# Substitutions in a minibinder against the chaperone NapD

The target was the chaperone NapD from Alphaproteobacteria.

Target sequence: MTICSLVVYAKPENTDAVALKLAGLAGIEIHATDPGGKLVVTVDHADRRQCSETIMGLSAVPGVINTALVYEYHE

Starting binder: SMYLLIAKTKEIAEKVVEKAKKLKGFRVTMRKSPSGGAYKIVISSEDDDEDEDLEELIENFLENILEEDGDDVRIIGSFAKFKPLRN

Predicted complex (target, then binder):
């Protein structure tokens, strides 16, 4: 089992739209947003490769400027 | 502020949540990871205000949790100035 925590960056005006798009993706939970356009996200998958593939795909989501991996938890 | 934790079992997660609920000024939620047996715990300030006393309180709490149960609890995120989502 792998759980990755990340910050997803978007323009402040796009934060809600990005949150809706991310919430529709498998393995993703959004835990918080801030007024500056940052979203706290976790990606939960059975293995590390599935997490990595999901994370790499986040930059293709419309409105996502950048992503930053915070922590990778594996057991 | 917001802190995201992983607890390895339901028993440990419930223990952490019970203790965290005693922190005045913080909201606590717990959710089982859909991909495994671990539990995600979110501890966040109830207000958006920055408060050094509240930050010291939560930091001491986390230090104590890690000292007591550190093999079964991991902090996987620490985030300032975030607004928690409504449940």
């Amino acid at each position: 089992m792998t759980i990755c925590s990340l910050v997803v960056y978007a323009k402040p005006e796009n934060t809600d739209a990005v949150a809706l798009k991310l919430a529709g993706l498998a393995g993703i939970e959004i835990h918080a947003t801030d007024p500056g356009g940052k979203l706290v996200v976790t990606v939960d998958h059975a293995d590390r490769r599935q997490c990595s593939e999901t994370i790499m795909g986040l930059s293709a989501v419309p409105g996502v400027i950048n992503t930053a991996l915070v922590y990778e938890y594996h057991e | 502020s917001m802190y995201l934790l992983i607890a390895k079992t339901k028993e440990i997660a419930e223990k952490v949540v019970e203790k965290a609920k005693k922190l005045k000024g913080f909201r606590v939620t717990m959710r089982k990871s859909p991909s495994g047996g671990a539990y995600k715990i979110v501890i966040s300030s109830e207000d958006d205000d920055e408060d050094e006393d509240l930050e010291e309180l939560i930091e001491n709490f986390l230090e104590n949790i890690l000292e007591e149960d550190g093999d079964d609890v991991r902090i996987i995120g620490s985030f300032a100035k975030f607004k928690p989502l409504r449940n």

All structures were predicted, and every change in binding is a computational model's judgment of those structures, not a measurement.

## Trial 1: Ile6→Asn/Lys8→Trp

The binder's Ile6, in strand 1, rested against target Ile3 and Tyr73, while loop residue Lys8 grazed target Tyr73 and Glu75. The model found the variant about as likely to bind as the starting design, which remained the current lead. Asn6 largely withdrew from Ile3 and Tyr73 and Trp8 covered them instead, so one hydrophobic contact may have replaced another.

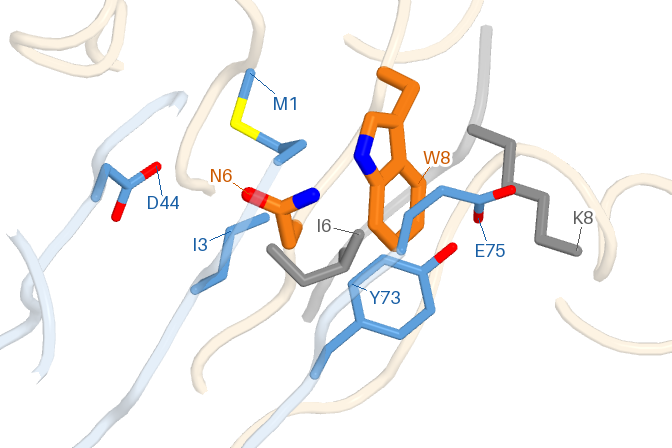
Lys8→Trp and Ile6→Asn near target Ile3, Tyr73 and Glu75, with old side chains gray, new ones orange and target residues blue. In every panel, a dashed line is a polar contact in that particular model; some don't hold up in repeat predictions, and the text doesn't count them.

## Trial 2: Ile76→Val/Phe79→Asn/Phe82→Leu

In binder strand 4, Ile76 made a backbone hydrogen bond to target Ser5 and touched Tyr71, and Phe79 lay on target Val7, Val40 and Val70. Loop residue Phe82 spanned target Ala32 to Asp34, Lys38 and Val40. Predicted binding became less likely. Val76 kept its contacts, but Asn79 only skimmed the surface, Leu82 disengaged and the binder shifted. Uncovering the target's valines was a plausible cost.

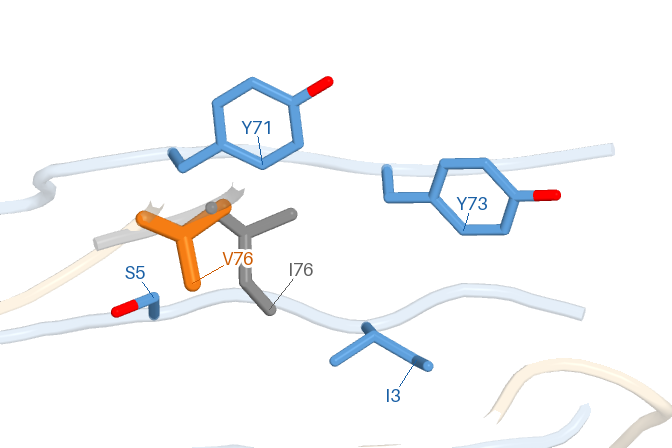
Ile76→Val beside target Ser5 and Tyr71.

## Trial 3: Ile76→Val/Phe79→Asn

The same strand 4 substitutions were made with Phe82 intact. This variant was also less likely to bind, by the model, so Leu82 was not needed for a decline. Val76 again held target Ser5 and Tyr71, whereas Asn79 lost Val7 and Val70. A small polar amide probably suited this hydrophobic patch poorly, although Val76 may have contributed.

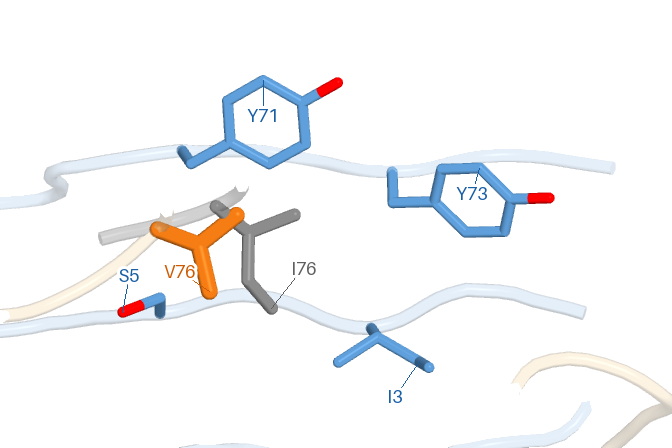
Ile76→Val with target Ile3, Ser5, Tyr71 and Tyr73.

## Trial 4: Lys83→Arg/Leu85→Phe

In the binder's C-terminal loop, Lys83 shared a backbone hydrogen bond with target Thr33, and Leu85 leaned on target Ile30 and His31. The modelled likelihood of binding hardly moved, and the current lead stood. Arg83 kept the bond, while Phe85 reached as far as target Ala19 and bonded to the His31 backbone. Lost hydrogen bonds from binder Lys40 and Arg74 may have offset these gains.

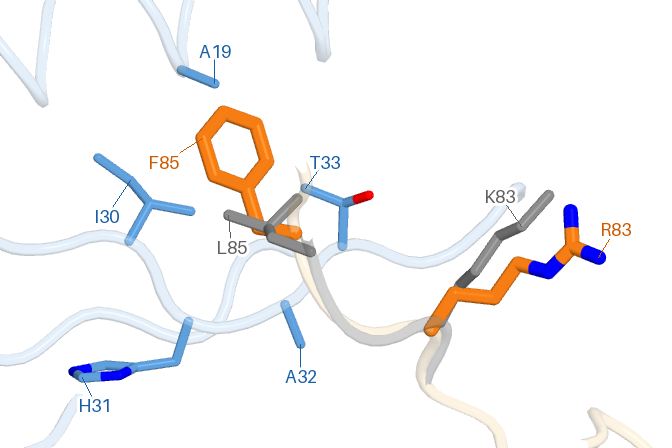
Leu85→Phe and Lys83→Arg by target Ala19 and Ile30 to Thr33.

## Trial 5: Ile6→Val/Pro84→Ala

Binder Ile6 sat on target Ile3 and Tyr73, and loop residue Pro84 brushed target His31 and Ala32. The model rated the variant more likely to bind, and it became the current lead. Val6 and Ala84 touched the same residues as their predecessors, so the contacts did not explain the gain.

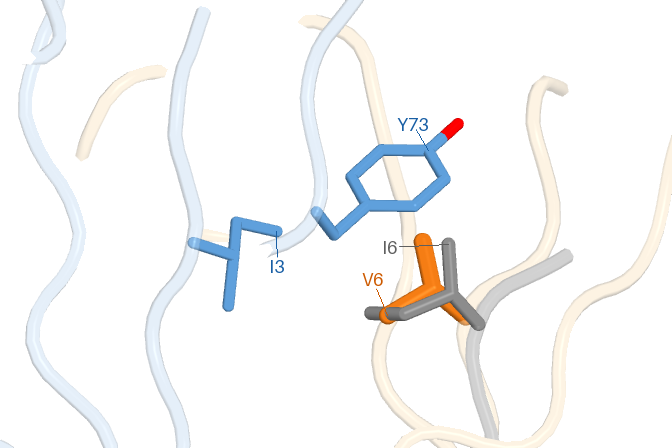
Ile6→Val against target Ile3 and Tyr73.

## Trial 6: Lys40→Arg/Lys83→Thr

From binder strand 3, Lys40 formed salt bridges with target Glu29 and Asp44, hydrogen-bonded to Thr42 and touched Ile3. In the current lead, Lys83 only grazed target Ala32 and Thr33. The substitutions made binding less likely in the model. Arg40 preserved the polar bonds but no longer nestled against Thr42 and Asp44, and Thr83 stayed peripheral. The bulkier guanidinium group may have fitted less well despite its matching charge.

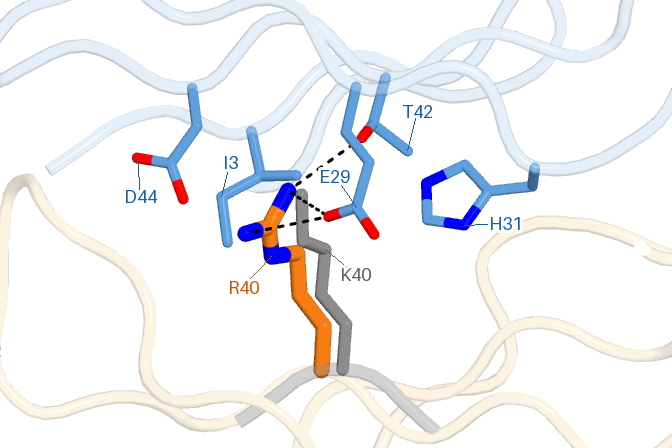
Lys40→Arg among target Glu29, Thr42 and Asp44.

## Trial 7: Lys8→Asp/Phe82→Glu

Acids replaced binder Lys8, near target Tyr73 and Glu75, and Phe82, which covered target Ala32 to Asp34, Lys38 and Val40. By the model, the result was less likely to bind. Asp8 gained a hydrogen bond to Tyr73, but Glu82 left the surface. Repulsion from the target's Glu75 and Asp34 was a possible cause.

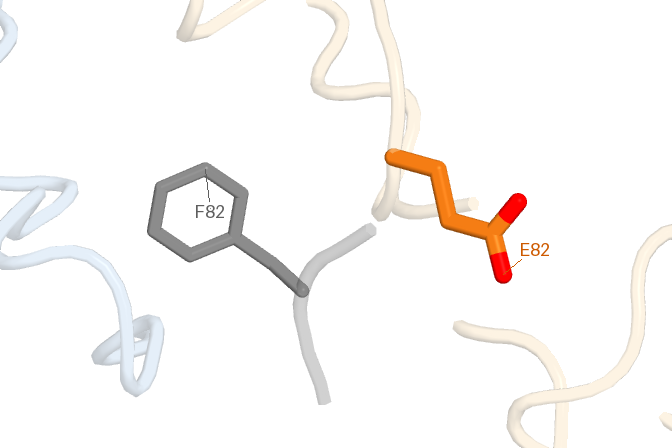
Phe82→Glu, with the old binder laid onto the new pose and no target residue near enough to draw.

## Trial 8: Leu4→Lys/Ala38→Asp/Lys40→Tyr

Binder Leu4, in strand 1, touched target His31, loop residue Ala38 touched target Met1, and Lys40 bridged target Glu29 and Asp44. The variant was predicted to be far less likely to bind, and it could not be placed reliably on NapD. Removing the charge between the two acids, while putting charges at two nonpolar contacts, offered several inseparable explanations.

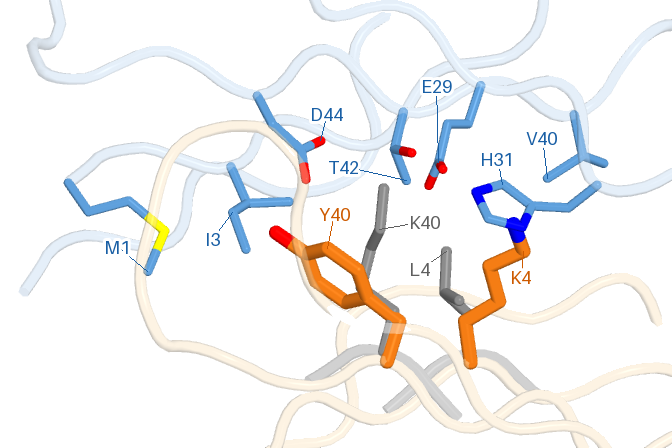
Lys40→Tyr and Leu4→Lys, laid onto the earlier pose near target Glu29, His31 and Asp44.

## Trial 9: Pro34→Gly/Ile76→Tyr/Ala84→Gly

Binder loop residue Pro34 rested on target Asp44, Ile76 lay along target Ser5, Tyr71 and Tyr73, and Ala84 skimmed target His31 and Ala32. Binding became far less likely, according to the model. Gly34 made a backbone hydrogen bond to Asp44 and Tyr76 reached target Ile3, but Gly84 detached, and binder Leu4 and Ser35 lost contact with target His31 and His45, respectively. The glycines may have loosened the loops, or the tyrosine may have been too bulky.

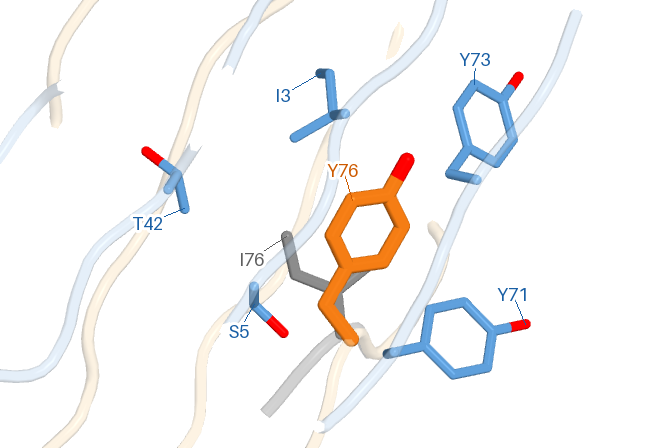
Ile76→Tyr near target Ile3, Ser5, Tyr71 and Tyr73.

## Trial 10: Met2→Arg/Gly37→Ile/Lys81→Arg

Met2, in binder strand 1, lay against target Ala32 and Val40, while loop residues Gly37 and Lys81 grazed target Met1 and Asp34, respectively. The model judged this combination far less likely to bind and gave it no dependable placement. A charged arginine at the nonpolar Ala32 and Val40 site was a reasonable suspect, though it was not tested alone.

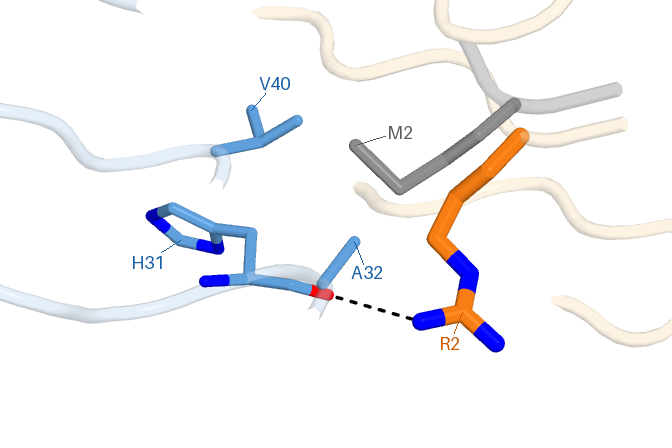
Met2→Arg by target His31, Ala32 and Val40.

## Trial 11: Val28→Ala/Gly37→Pro

Val28, in binder strand 2, had no lasting contact with NapD, and Gly37 just reached target Met1. The pair was more likely to bind, by the model, and was carried forward in the current lead. Ala28 stayed off the interface, Pro37 settled against Met1, and binder Ser35 gained a hydrogen bond to the backbone of target His45. Proline may have stiffened the loop in a useful shape, although a role for Ala28 could not be excluded.

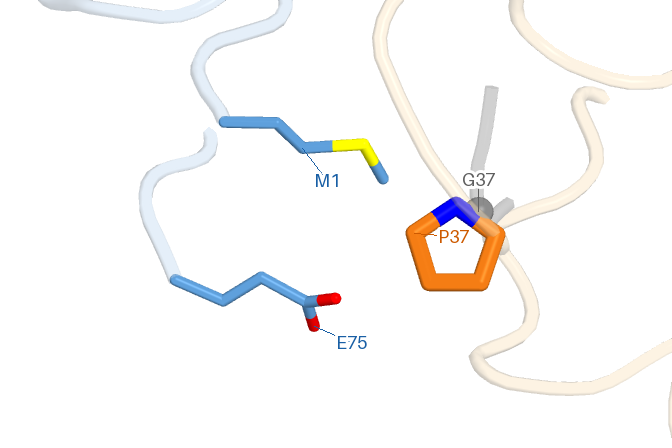
Gly37→Pro with target Met1 and Glu75.

## Trial 12: Lys8→Arg/Ser35→Thr/Phe82→Leu

Binder Lys8 still only brushed target Tyr73 and Glu75, Ser35 engaged target Asp44 and His45, and Phe82 covered the patch around target Asp34. The predicted likelihood of binding rose, and all three substitutions entered the current lead. Arg8 formed a salt bridge with Glu75, Thr35 kept the serine's contacts, and Leu82 touched only Asp34. The salt bridge was the most visible gain, but its contribution was not isolated.

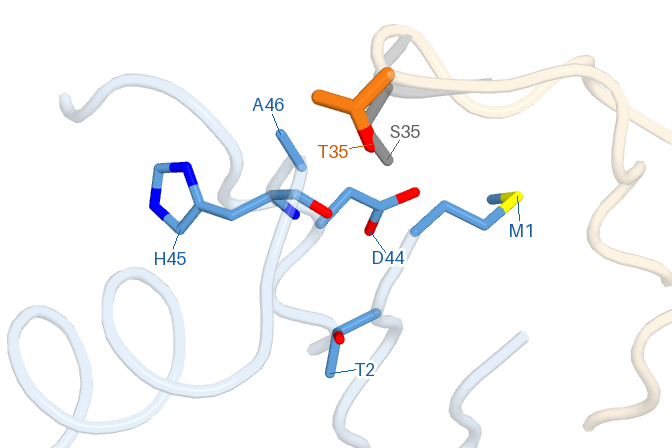
Ser35→Thr beside target Asp44, His45 and Ala46.

## Trial 13: Ile76→Met/Leu82→Phe

Binder Ile76 held target Ser5 and Tyr71, and Leu82 touched target Asp34. With both replaced, the model considered binding less likely. Yet Met76 added target Ile3, Cys4 and Tyr73, and Phe82 regained its broad footprint, so the contacts did not account for the loss. Flexible methionine may have suited the strand less well than β-branched isoleucine.

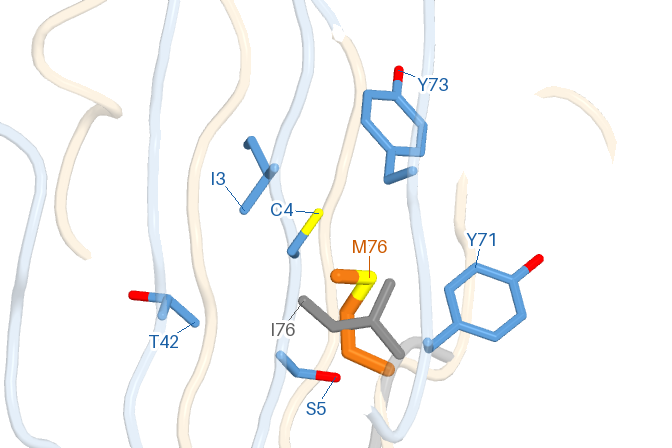
Ile76→Met with target Ile3, Cys4, Ser5, Tyr71 and Tyr73.

## Trial 14: Arg8→Lys/Ile76→Met/Leu85→Val

Binder Arg8 paired with target Glu75, Ile76 lay on target Ser5 and Tyr71, and Leu85 ran along target Ile30 to Ala32, bonding to the His31 backbone. This variant was less likely to bind than the current lead, by the model. Lys8 lost the salt bridge, Met76 again spread to target Ile3 and Cys4, and Val85 kept the leucine's contacts. The missing bridge and the methionine were both plausible causes.

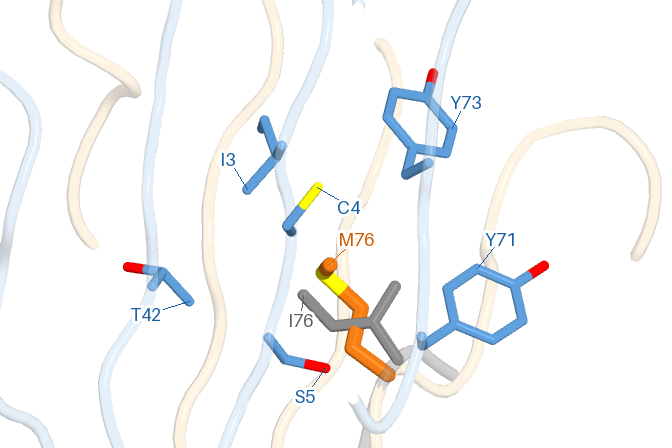
Ile76→Met near target Ile3, Cys4, Ser5 and Tyr71.

## Trial 15: Leu82→Phe/Leu85→Val

Both substitutions fell in the binder's C-terminal loop, where Leu82 met target Asp34 and Leu85 met target Ile30 to Ala32. They lowered the computed likelihood of binding. Phe82 added target Lys38 and Val40, but Val85 came away from the surface. Since valine had stayed attached in trial 14, it may have been a less reliable anchor rather than simply too short.

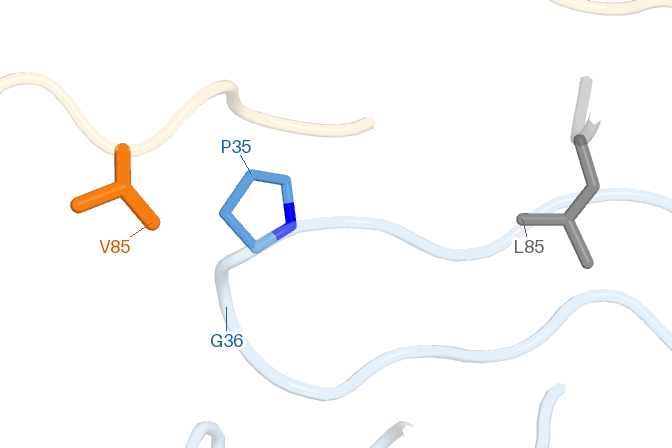
Leu85→Val near target Pro35 and Gly36, with the old binder laid onto the new pose.

## Trial 16: Thr35→Ser/Leu82→Phe

Binder Thr35, against target Asp44 and His45, and Leu82, against target Asp34, reverted to their starting residues. The model found binding less likely, even with Arg8 retained. Ser35 kept the threonine's contacts and Phe82 covered more surface, leaving no evident structural reason. The result suggested that Thr35, Leu82 or both had contributed in trial 12.

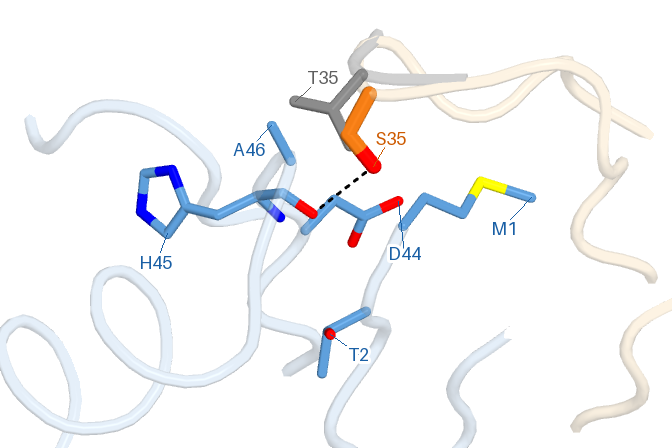
Thr35→Ser next to target Asp44, His45 and Ala46.

## Trial 17: Arg8→Lys/Leu82→Phe/Leu85→Val

The substitutions removed binder Arg8 from target Glu75, Leu82 from target Asp34, and Leu85 from target Ile30 to Ala32. The variant came out less likely to bind in the model. Lys8 touched Glu75 without a salt bridge, Phe82 spread out again, and Val85 stayed attached. Losing the bridge may have mattered, though every variant that restored Phe82 had also declined.

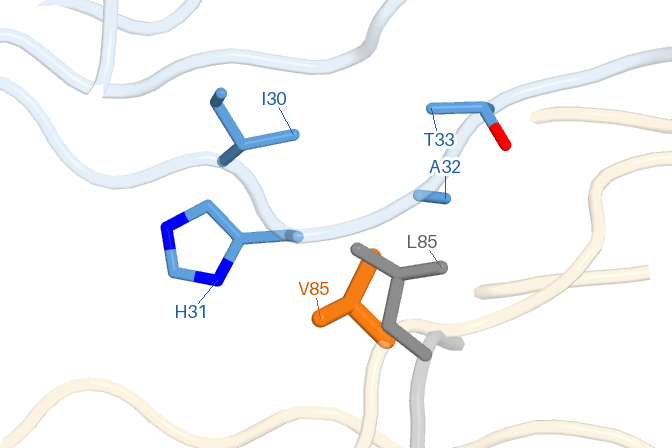
Leu85→Val along target Ile30 to Thr33.

## The final design

The best design came from trial 12 and carried Ile6→Val/Lys8→Arg/Val28→Ala/Ser35→Thr/Gly37→Pro/Phe82→Leu/Pro84→Ala. By the model, it was far more likely to bind than the starting design, and its interface was predicted with confidence.

Final binder: SMYLLVARTKEIAEKVVEKAKKLKGFRATMRKSPTGPAYKIVISSEDDDEDEDLEELIENFLENILEEDGDDVRIIGSFAKLKALRN

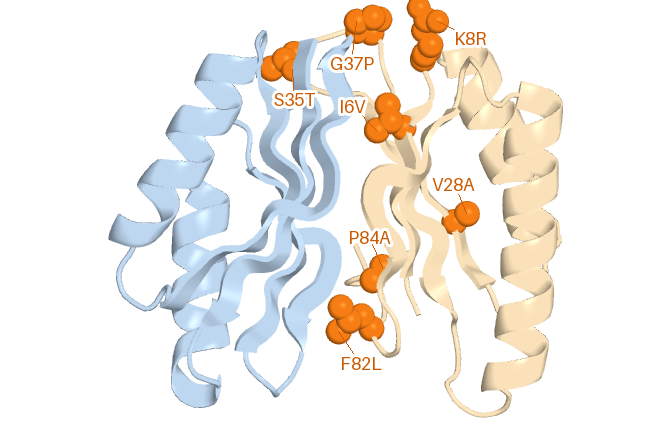
The final complex, with NapD pale blue, the binder pale orange and side chains that differ from the start as orange spheres.

## What the predictions favored

The predictions favored hydrophobic cover over NapD's strands: binder Phe79 on target Val7, Val40 and Val70, Met2 on Ala32 and Val40, Leu4 on His31, and Val6 on Ile3 and Tyr73. Binder Ile76 and Leu85 combined nonpolar side chains with backbone hydrogen bonds to target Ser5 and His31, respectively.

Positive charges were favored opposite the target's acids, with binder Lys40 between Glu29 and Asp44, Arg31 at Glu29, and Arg8 at Glu75. The favored loop carried Pro34 and Thr35 against target Asp44 and His45, and Pro37 against Met1.

Disfavored variants put polar or charged residues at binder positions 2, 4, 38 or 79, acids at 8 and 82, or glycines at 34 and 84, or they replaced Lys40 or Ile76. Because substitutions always came in groups, these remained inferences. Wider contact alone was not rewarded: Met76 and Phe82 touched more of NapD, yet the predictions preferred the design with Ile76 and Leu82.